Designing a nanobody against YwzG

YwzG is a putative DNA-binding protein from bacteria. The site considered here spans helices, neighboring loops and strands rich in basic side chains.

Target sequence: MPDTMEINKDLVAASSTPIVLAILTEADSYGYAILLRVRELSGGRMEWTDGMLYPVLHRLERLGYVTARWESAENGRRRKYYRISAEGRAQLADEQRQWQAVNATLRGIWSSLSISIPASYAASAAPLPQGA

Starting nanobody: QLQLVETGGGLVKPGGSLRLSCVVSGFPIDEFTMAWVRQAPGKELEWVSSILAAIGEIYYEDSVKGRFTISTDNAKNTLYLQMSSLKPEDTAVYYCARDLGGDEGGEFAHWGQGTQVTVSS

Predicted structure:
């Protein structure tokens, strides 16, 4: 099993909407810059491709969660910038609530699976909090 | 490591056809936007066409629409440019590259060495 911890494609796909919308709350941005930001925020654990990102952007645009504009780039070429809309911000808030619910459910299940861990292990592991 | 190798250039008469190929190693081309760009002698680089094969998005510069067809063979990790109805103004060195702009061309990276296309009677 490799030491690099890449996130499964299905999980990437499921989380892509809130990730893209959240990045666009930081600033208007364009495709390549969004890819760089995903890699940066994930510490390299998510290295998205154009094939992963652009369908998300096009769907978000179609749904009205982002808008796009063309800006001139150097050399007379154009760059498509995306901006989160008011509807997109509302959707991001809903995505956050839904992901929090999913996370809480999983943590509850995982805690049940760890129910057999002795209370003494929890106490002996207390010296491990090293300023986290 | 990353390598892009263009082939298929040559001398052809006006109205003729050529197919350019670009064999890519180091990354899967269907997951990234790939482009053909060209540079005529003494002129700036000109974007020709881009493809993002994973989602079927294809873009062409206006002067080549209807005459050039970009495609990929993902099993061979190879990008193609089928050129037909060639004109003297298509004479250039043709390069394949990754298109960092993602739509109608922008910044390009990971250049090949290029292949010369000369359209002349």
């Amino acid at each position: 099993m490799p030491d690099t911890m890449e996130i499964n494609k299905d999980l990437v796909a499921a989380s892509s909407t809130p990730i893209v919308l959240a990045i666009l709350t930081e600033a208007d941005s364009y495709g390549y810059a969004i890819l760089l930001r995903v890699r940066e925020l994930s510490g390299g654990r998510m290295e998205w491709t154009d094939g992963m990102l652009y369908p998300v952007l096009h769907r978000l645009e179609r749904l009205g969660y982002v808008t796009a504009r063309w800006e001139s780039a150097e050399n007379g070429r154009r760059r498509k910038y995306y901006r989160i809309s008011a509807e997109g911000r509302a959707q991001l808030a809903d995505e956050q609530r839904q992901w929090q619910a999913v996370n809480a459910t999983l943590r509850g299940i995982w805690s049940s699976l760890s129910i057999s861990i002795p209370a003494s292990y929890a106490a002996s592991a207390a010296p491990l909090p090293q300023g986290a | 490591q990353l390598q892009l190798v263009e082939t298929g250039g040559g001398l052809v008469k006006p109205g003729g056809s050529l197919r350019l190929s670009c064999v890519v190693s180091g990354f899967p081309i269907d997951e990234f936007t790939m482009a053909w760009v060209r540079q005529a002698p003494g002129k700036e680089l000109e974007w020709v066409s881009s493809i993002l094969a994973a989602i079927g998005e294809i873009y062409y510069e206006d002067s080549v629409k209807g005459r050039f067809t970009i495609s990929t063979d993902n099993a061979k990790n190879t990008l193609y440019l089928q050129m037909s109805s060639l004109k003297p103004e298509d004479t250039a060195v043709y390069y394949c590259a990754r298109d960092l702009g993602g739509d109608e061309g922008g910044e390009f990276a990971h250049w090949g060495q290029g292949t010369q296309v000369t359209v002349s009677s």

All structures and binding outcomes here are computed, and none has been measured. Residues are numbered sequentially along each chain, without an antibody numbering scheme. Substitutions are always in the binder, and each design is made from the running best and compared with it.

1. What does L52W + L100W do? Binder L52 in CDR2 rests against target D50, G51 and Y54, while L100 in CDR3 touches target Y32. Result: the pair is strongly disfavored by the calculation. No reliable binding pose emerges, perhaps because tryptophan is too bulky for one or both sites.

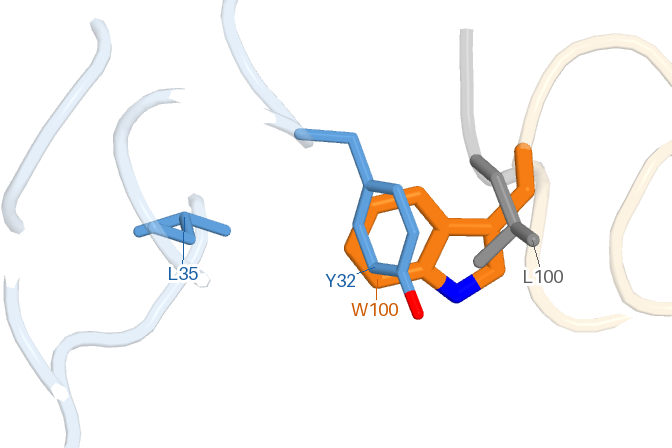
L100W overlaid on the earlier pose, with the old side chain gray, the new one orange and target Y32 and L35 blue. The close-ups each come from a single predicted structure, whose polar contacts are dashed; the discussion ignores those that don't recur across predictions.

2. How does T33I + I55F fare? Binder T33 in CDR1 hydrogen-bonds to target D50 through both backbone and side chain, and I55 in CDR2 meets target P55. Result: this is a poorer predicted binder. Its placement is uncertain, but the lost hydroxyl or the larger ring could be responsible.

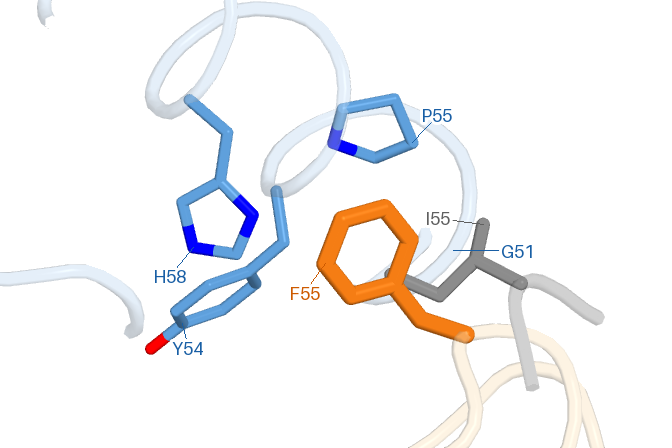
I55F beside target G51, Y54, P55 and H58.

3. What about adding charges with L52D + G101R? Binder L52 covers target D50, G51 and Y54, while G101 in CDR3 grazes target Y54. Result: the change is predicted to be very damaging. The pose is unresolved, though an aspartate near target D50 would plausibly be repelled.

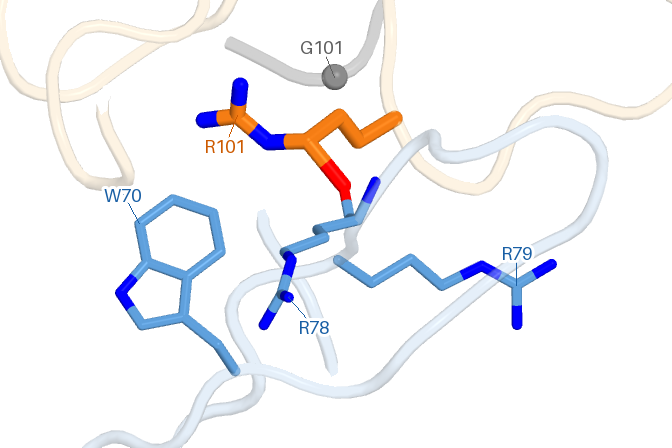
G101R with target W70, R78 and R79.

4. How does CDR3 respond to L100D + G106T? Binder L100 lies against target Y32, and G106 brushes target R77. Result: the design is a much poorer predicted binder. It has no dependable pose, possibly because a carboxylate substitutes badly for leucine against an aromatic ring.

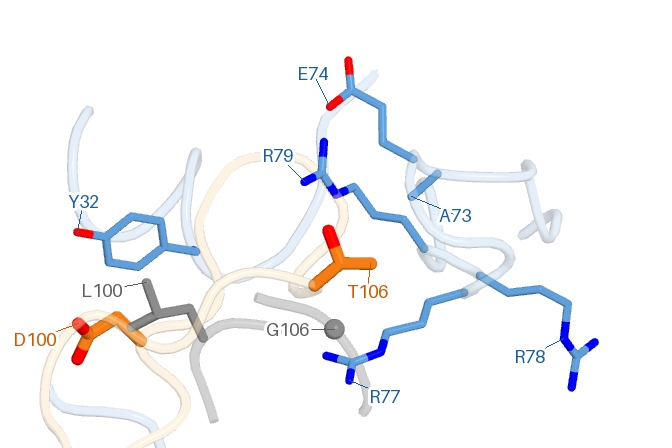
L100D + G106T overlaid on the earlier pose, with target Y32, R77, R78 and R79.

5. What follows from T33R + G105F? Binder T33 hydrogen-bonds to target D50, and G105 in CDR3 skims target R77 and R78. Result: the pair is predicted to be tolerated, with little change, so the start remains the running best. R33 keeps only the backbone bond to D50, while F105 packs against target R78 and pairs with its backbone. The loss and gain may cancel.

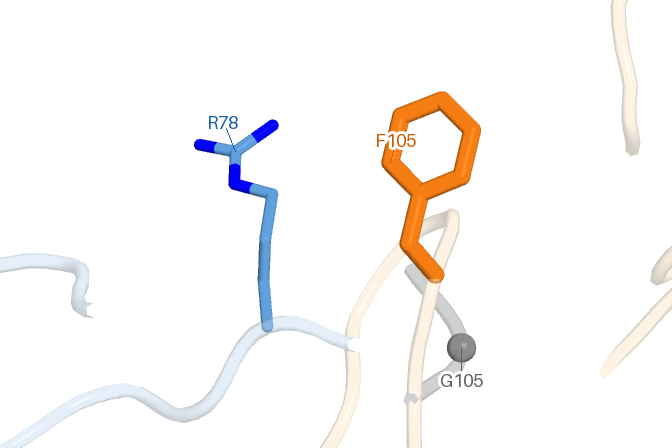
G105F beside target R78, with the old binder overlaid on the new pose.

6. What happens with F32Y + T33Y? In CDR1, F32 contacts target T49 and T33 bonds to target D50. Result: the modelled interface improves, making this the running best. Binder Y32 touches both T49 and D50, while Y33 keeps the backbone bond and lies against target D50 and Y54. Binder D103 gains a hydrogen bond to target H58, although L52 leaves target Y54 and E104 loses its salt bridge to target R78. Broader aromatic packing probably outweighs the losses.

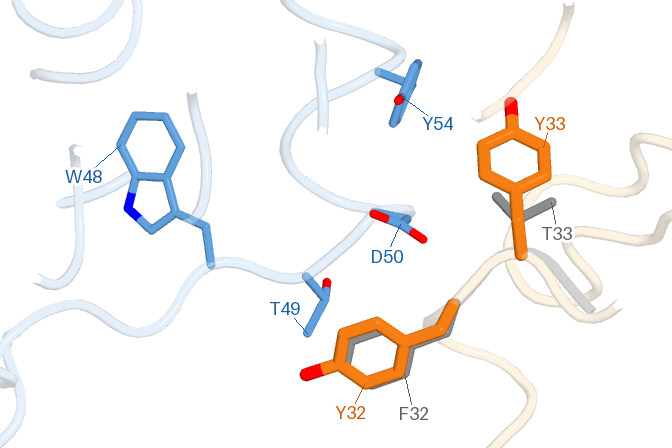
F32Y + T33Y with target W48, T49, D50 and Y54.

7. How does Y32M + Y33R compare? These binder tyrosines together cover target T49, D50 and Y54. Result: the modelled interface deteriorates. The nanobody shifts, M32 hardly reaches D50, and the bond to target H58 disappears. R33 retains the backbone bond and touches Y54, but flexible chains may cover D50 less well than rings.

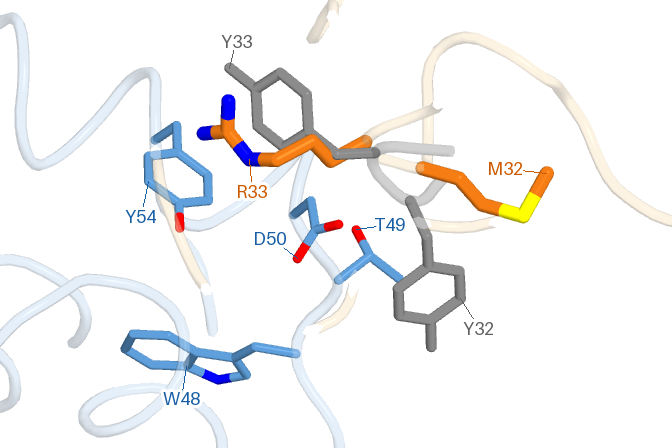
Y32M + Y33R with target W48, T49, D50 and Y54.

8. What is the effect of E31L + S50W? Binder E31 in CDR1 packs and hydrogen-bonds with target T49 and pairs with the backbone of target D50 and G51. Binder S50 in CDR2 grazes target R77. Result: the calculation strongly disfavors the design. No convincing pose is found. Leucine cannot make side-chain hydrogen bonds and tryptophan may crowd the interface, so either could contribute.

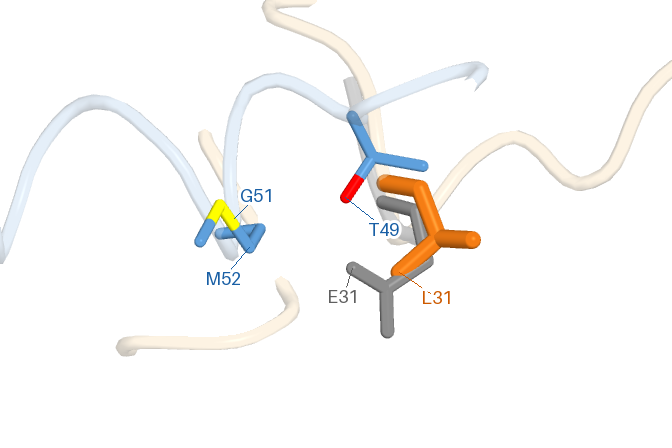
E31L overlaid on the earlier pose, near target T49, G51 and M52.

9. Where does L52N + E107K lead? Binder L52 sits against target D50 and G51, and E107 in CDR3 forms a salt bridge with target R79. Result: the pair is predicted to be severely damaging. The pose is uncertain, but likely causes are weaker nonpolar packing and a positive charge facing arginine.

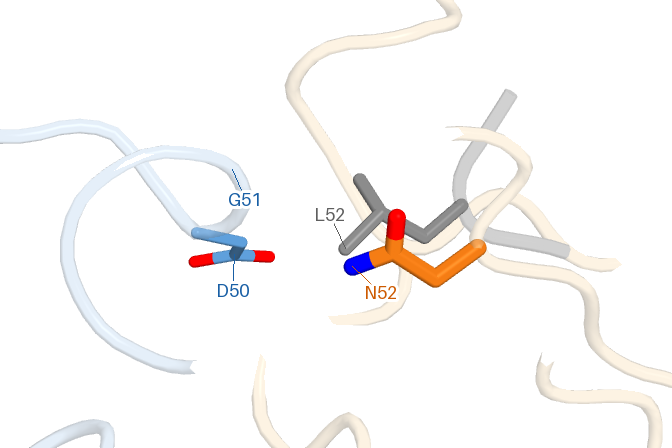
L52N beside target D50 and G51.

10. What does G106E + F108M change? In CDR3, the G106 backbone bonds to target N75, and F108 leans on target N75 and R77. Result: this is a poorer predicted binder. Both new residues merely brush R77, and binder R98 loses its salt bridge to target D50. The bond to target H58 also goes, suggesting that the loop is seated less well.

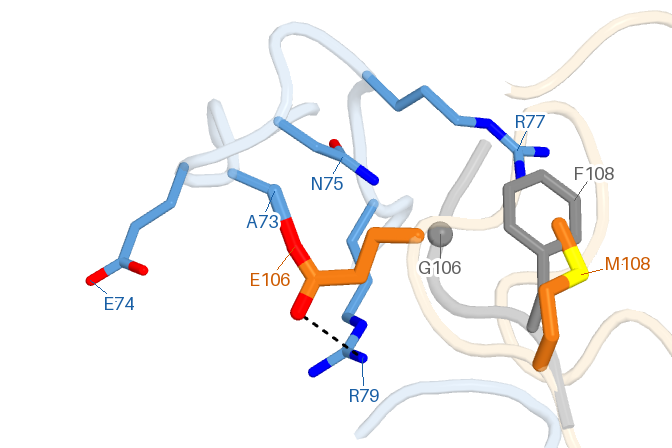
G106E + F108M with target N75, R77 and R79.

11. How does Y33S + L100D perform? Binder Y33 covers target D50 and Y54, and L100 meets target Y32. Result: it is heavily disfavored by the calculation. No trustworthy pose remains, plausibly because both substitutions remove packing surface. L100D also appears in design 4, but is never tested alone.

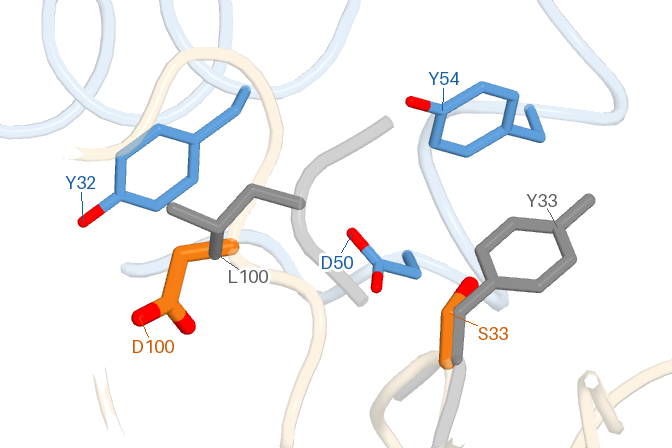
Y33S + L100D overlaid on the earlier pose, with target Y32, D50 and Y54.

12. What if CDR3 gains side chains through G102V + G106L? Binder G102 lightly contacts target Y54 and R77, while G106 bonds to target N75. Result: the modelled interface deteriorates. V102 touches Y54 and bonds through its backbone to R77, and L106 rests on N75 and R77. These gains may not repay the losses, which include the bond to target H58 and binder Y32's packing against target D50.

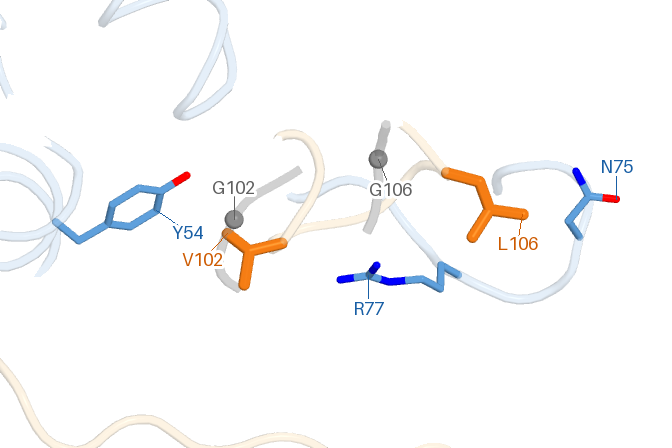
G102V + G106L with target Y54, N75 and R77, the old binder overlaid on the new pose.

13. What comes of A53D + E104G? Binder A53 in CDR2 has no consistent target contact, while E104 in CDR3 touches target W70 and forms a salt bridge with target K80. Result: the pair is predicted to be advantageous and joins the running best. D53 makes no steady contact either, G104 only grazes W70 and K80, and binder D99 loses a salt bridge to target R77. The contacts do not explain this gain.

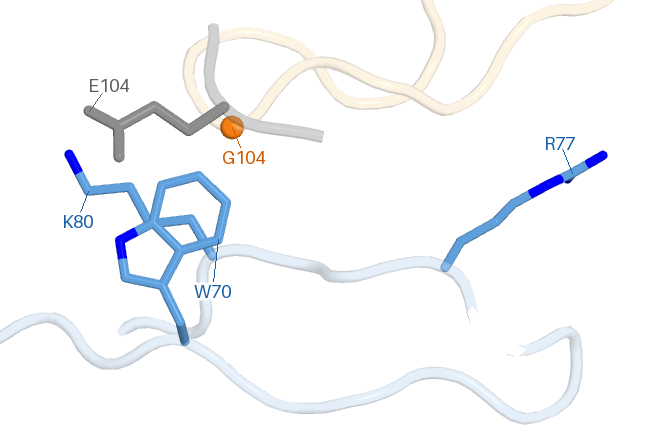
E104G near target W70, R77 and K80.

14. How does Y33L + E107N turn out? Binder Y33 packs against target D50 and Y54, while E107 touches target R77 and pairs with the charge of target R79. Result: the calculation disfavors it. In a shifted pose, L33 keeps its D50 contacts but misses Y54, and N107 scarcely reaches R79. Losing the ring, the charge or both is the likely cost.

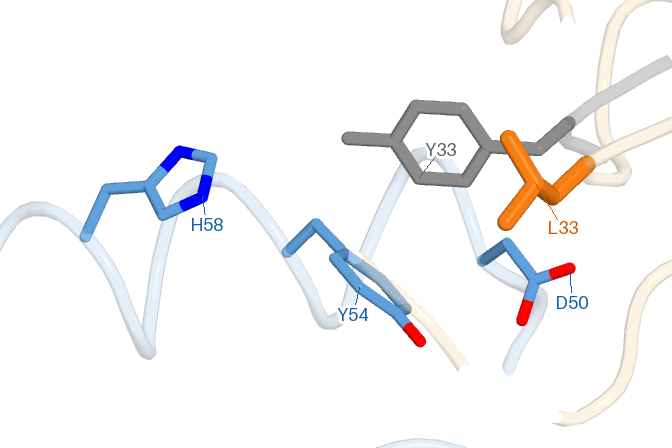
Y33L with target D50, Y54 and H58.

15. What about Y32H + G102F? Binder Y32 contacts target T49 and D50, and G102 skims target Y54. Result: the change is predicted to be damaging. H32 keeps only T49. F102 settles against Y54, but binder D103 loses its links to target H58 and K80, perhaps displaced by the neighboring ring.

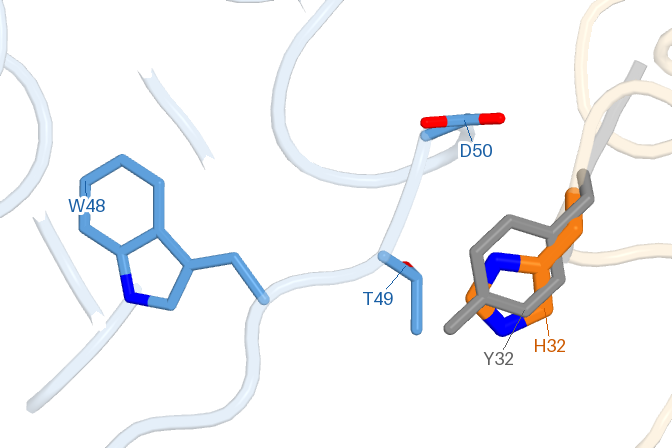
Y32H beside target W48, T49 and D50.

16. What does D103E + G106I do? Binder D103 in CDR3 touches target Y54, hydrogen-bonds to target H58 and Y82, and forms a salt bridge with target K80. G106 brushes target R77. Result: this is a much better predicted binder and becomes the running best. E103 keeps those contacts and adds packing against K80. I106 packs against target R78 and pairs with its backbone, and binder G104 gains a backbone bond to R78. The longer acid may let the loop settle along the strand, though neither substitution can be credited alone.

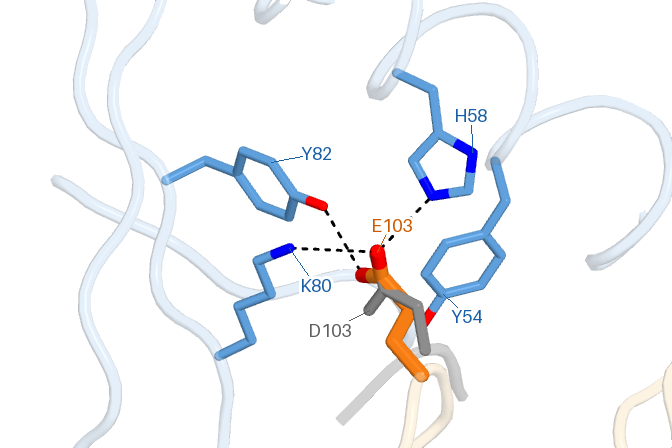
D103E with target Y54, H58, K80 and Y82.

Design 16 is the best overall, carrying F32Y + T33Y + A53D + D103E + E104G + G106I. Its interface is confidently modelled, and the calculation strongly favors it over the start.

Final nanobody: QLQLVETGGGLVKPGGSLRLSCVVSGFPIDEYYMAWVRQAPGKELEWVSSILDAIGEIYYEDSVKGRFTISTDNAKNTLYLQMSSLKPEDTAVYYCARDLGGEGGIEFAHWGQGTQVTVSS

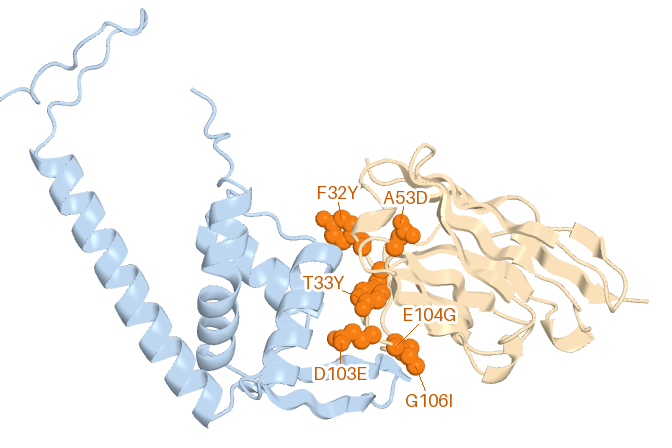
The final complex, with the target pale blue, the binder pale orange and the substituted side chains as orange spheres.

Around target T49 to P55, the predictions favor a hydrogen-bonding glutamate at binder position 31, tyrosines at 32 and 33, and aliphatic side chains at 52 and 55. Binder R98 supplies a countercharge to target D50, and L100 covers target Y32.

Toward the basic strands, they favor glutamate at binder position 103, reaching target H58, K80 and Y82, and at 107, facing target R79. Between these, binder G104 and I106 hold target R78.

The predictions argue against polar or very bulky residues at binder positions 52 and 100, large hydrophobic groups at 102, and removing the CDR1 tyrosines or the acids at 31 and 107. Because the substitutions come in pairs, each of these single-position preferences remains an inference.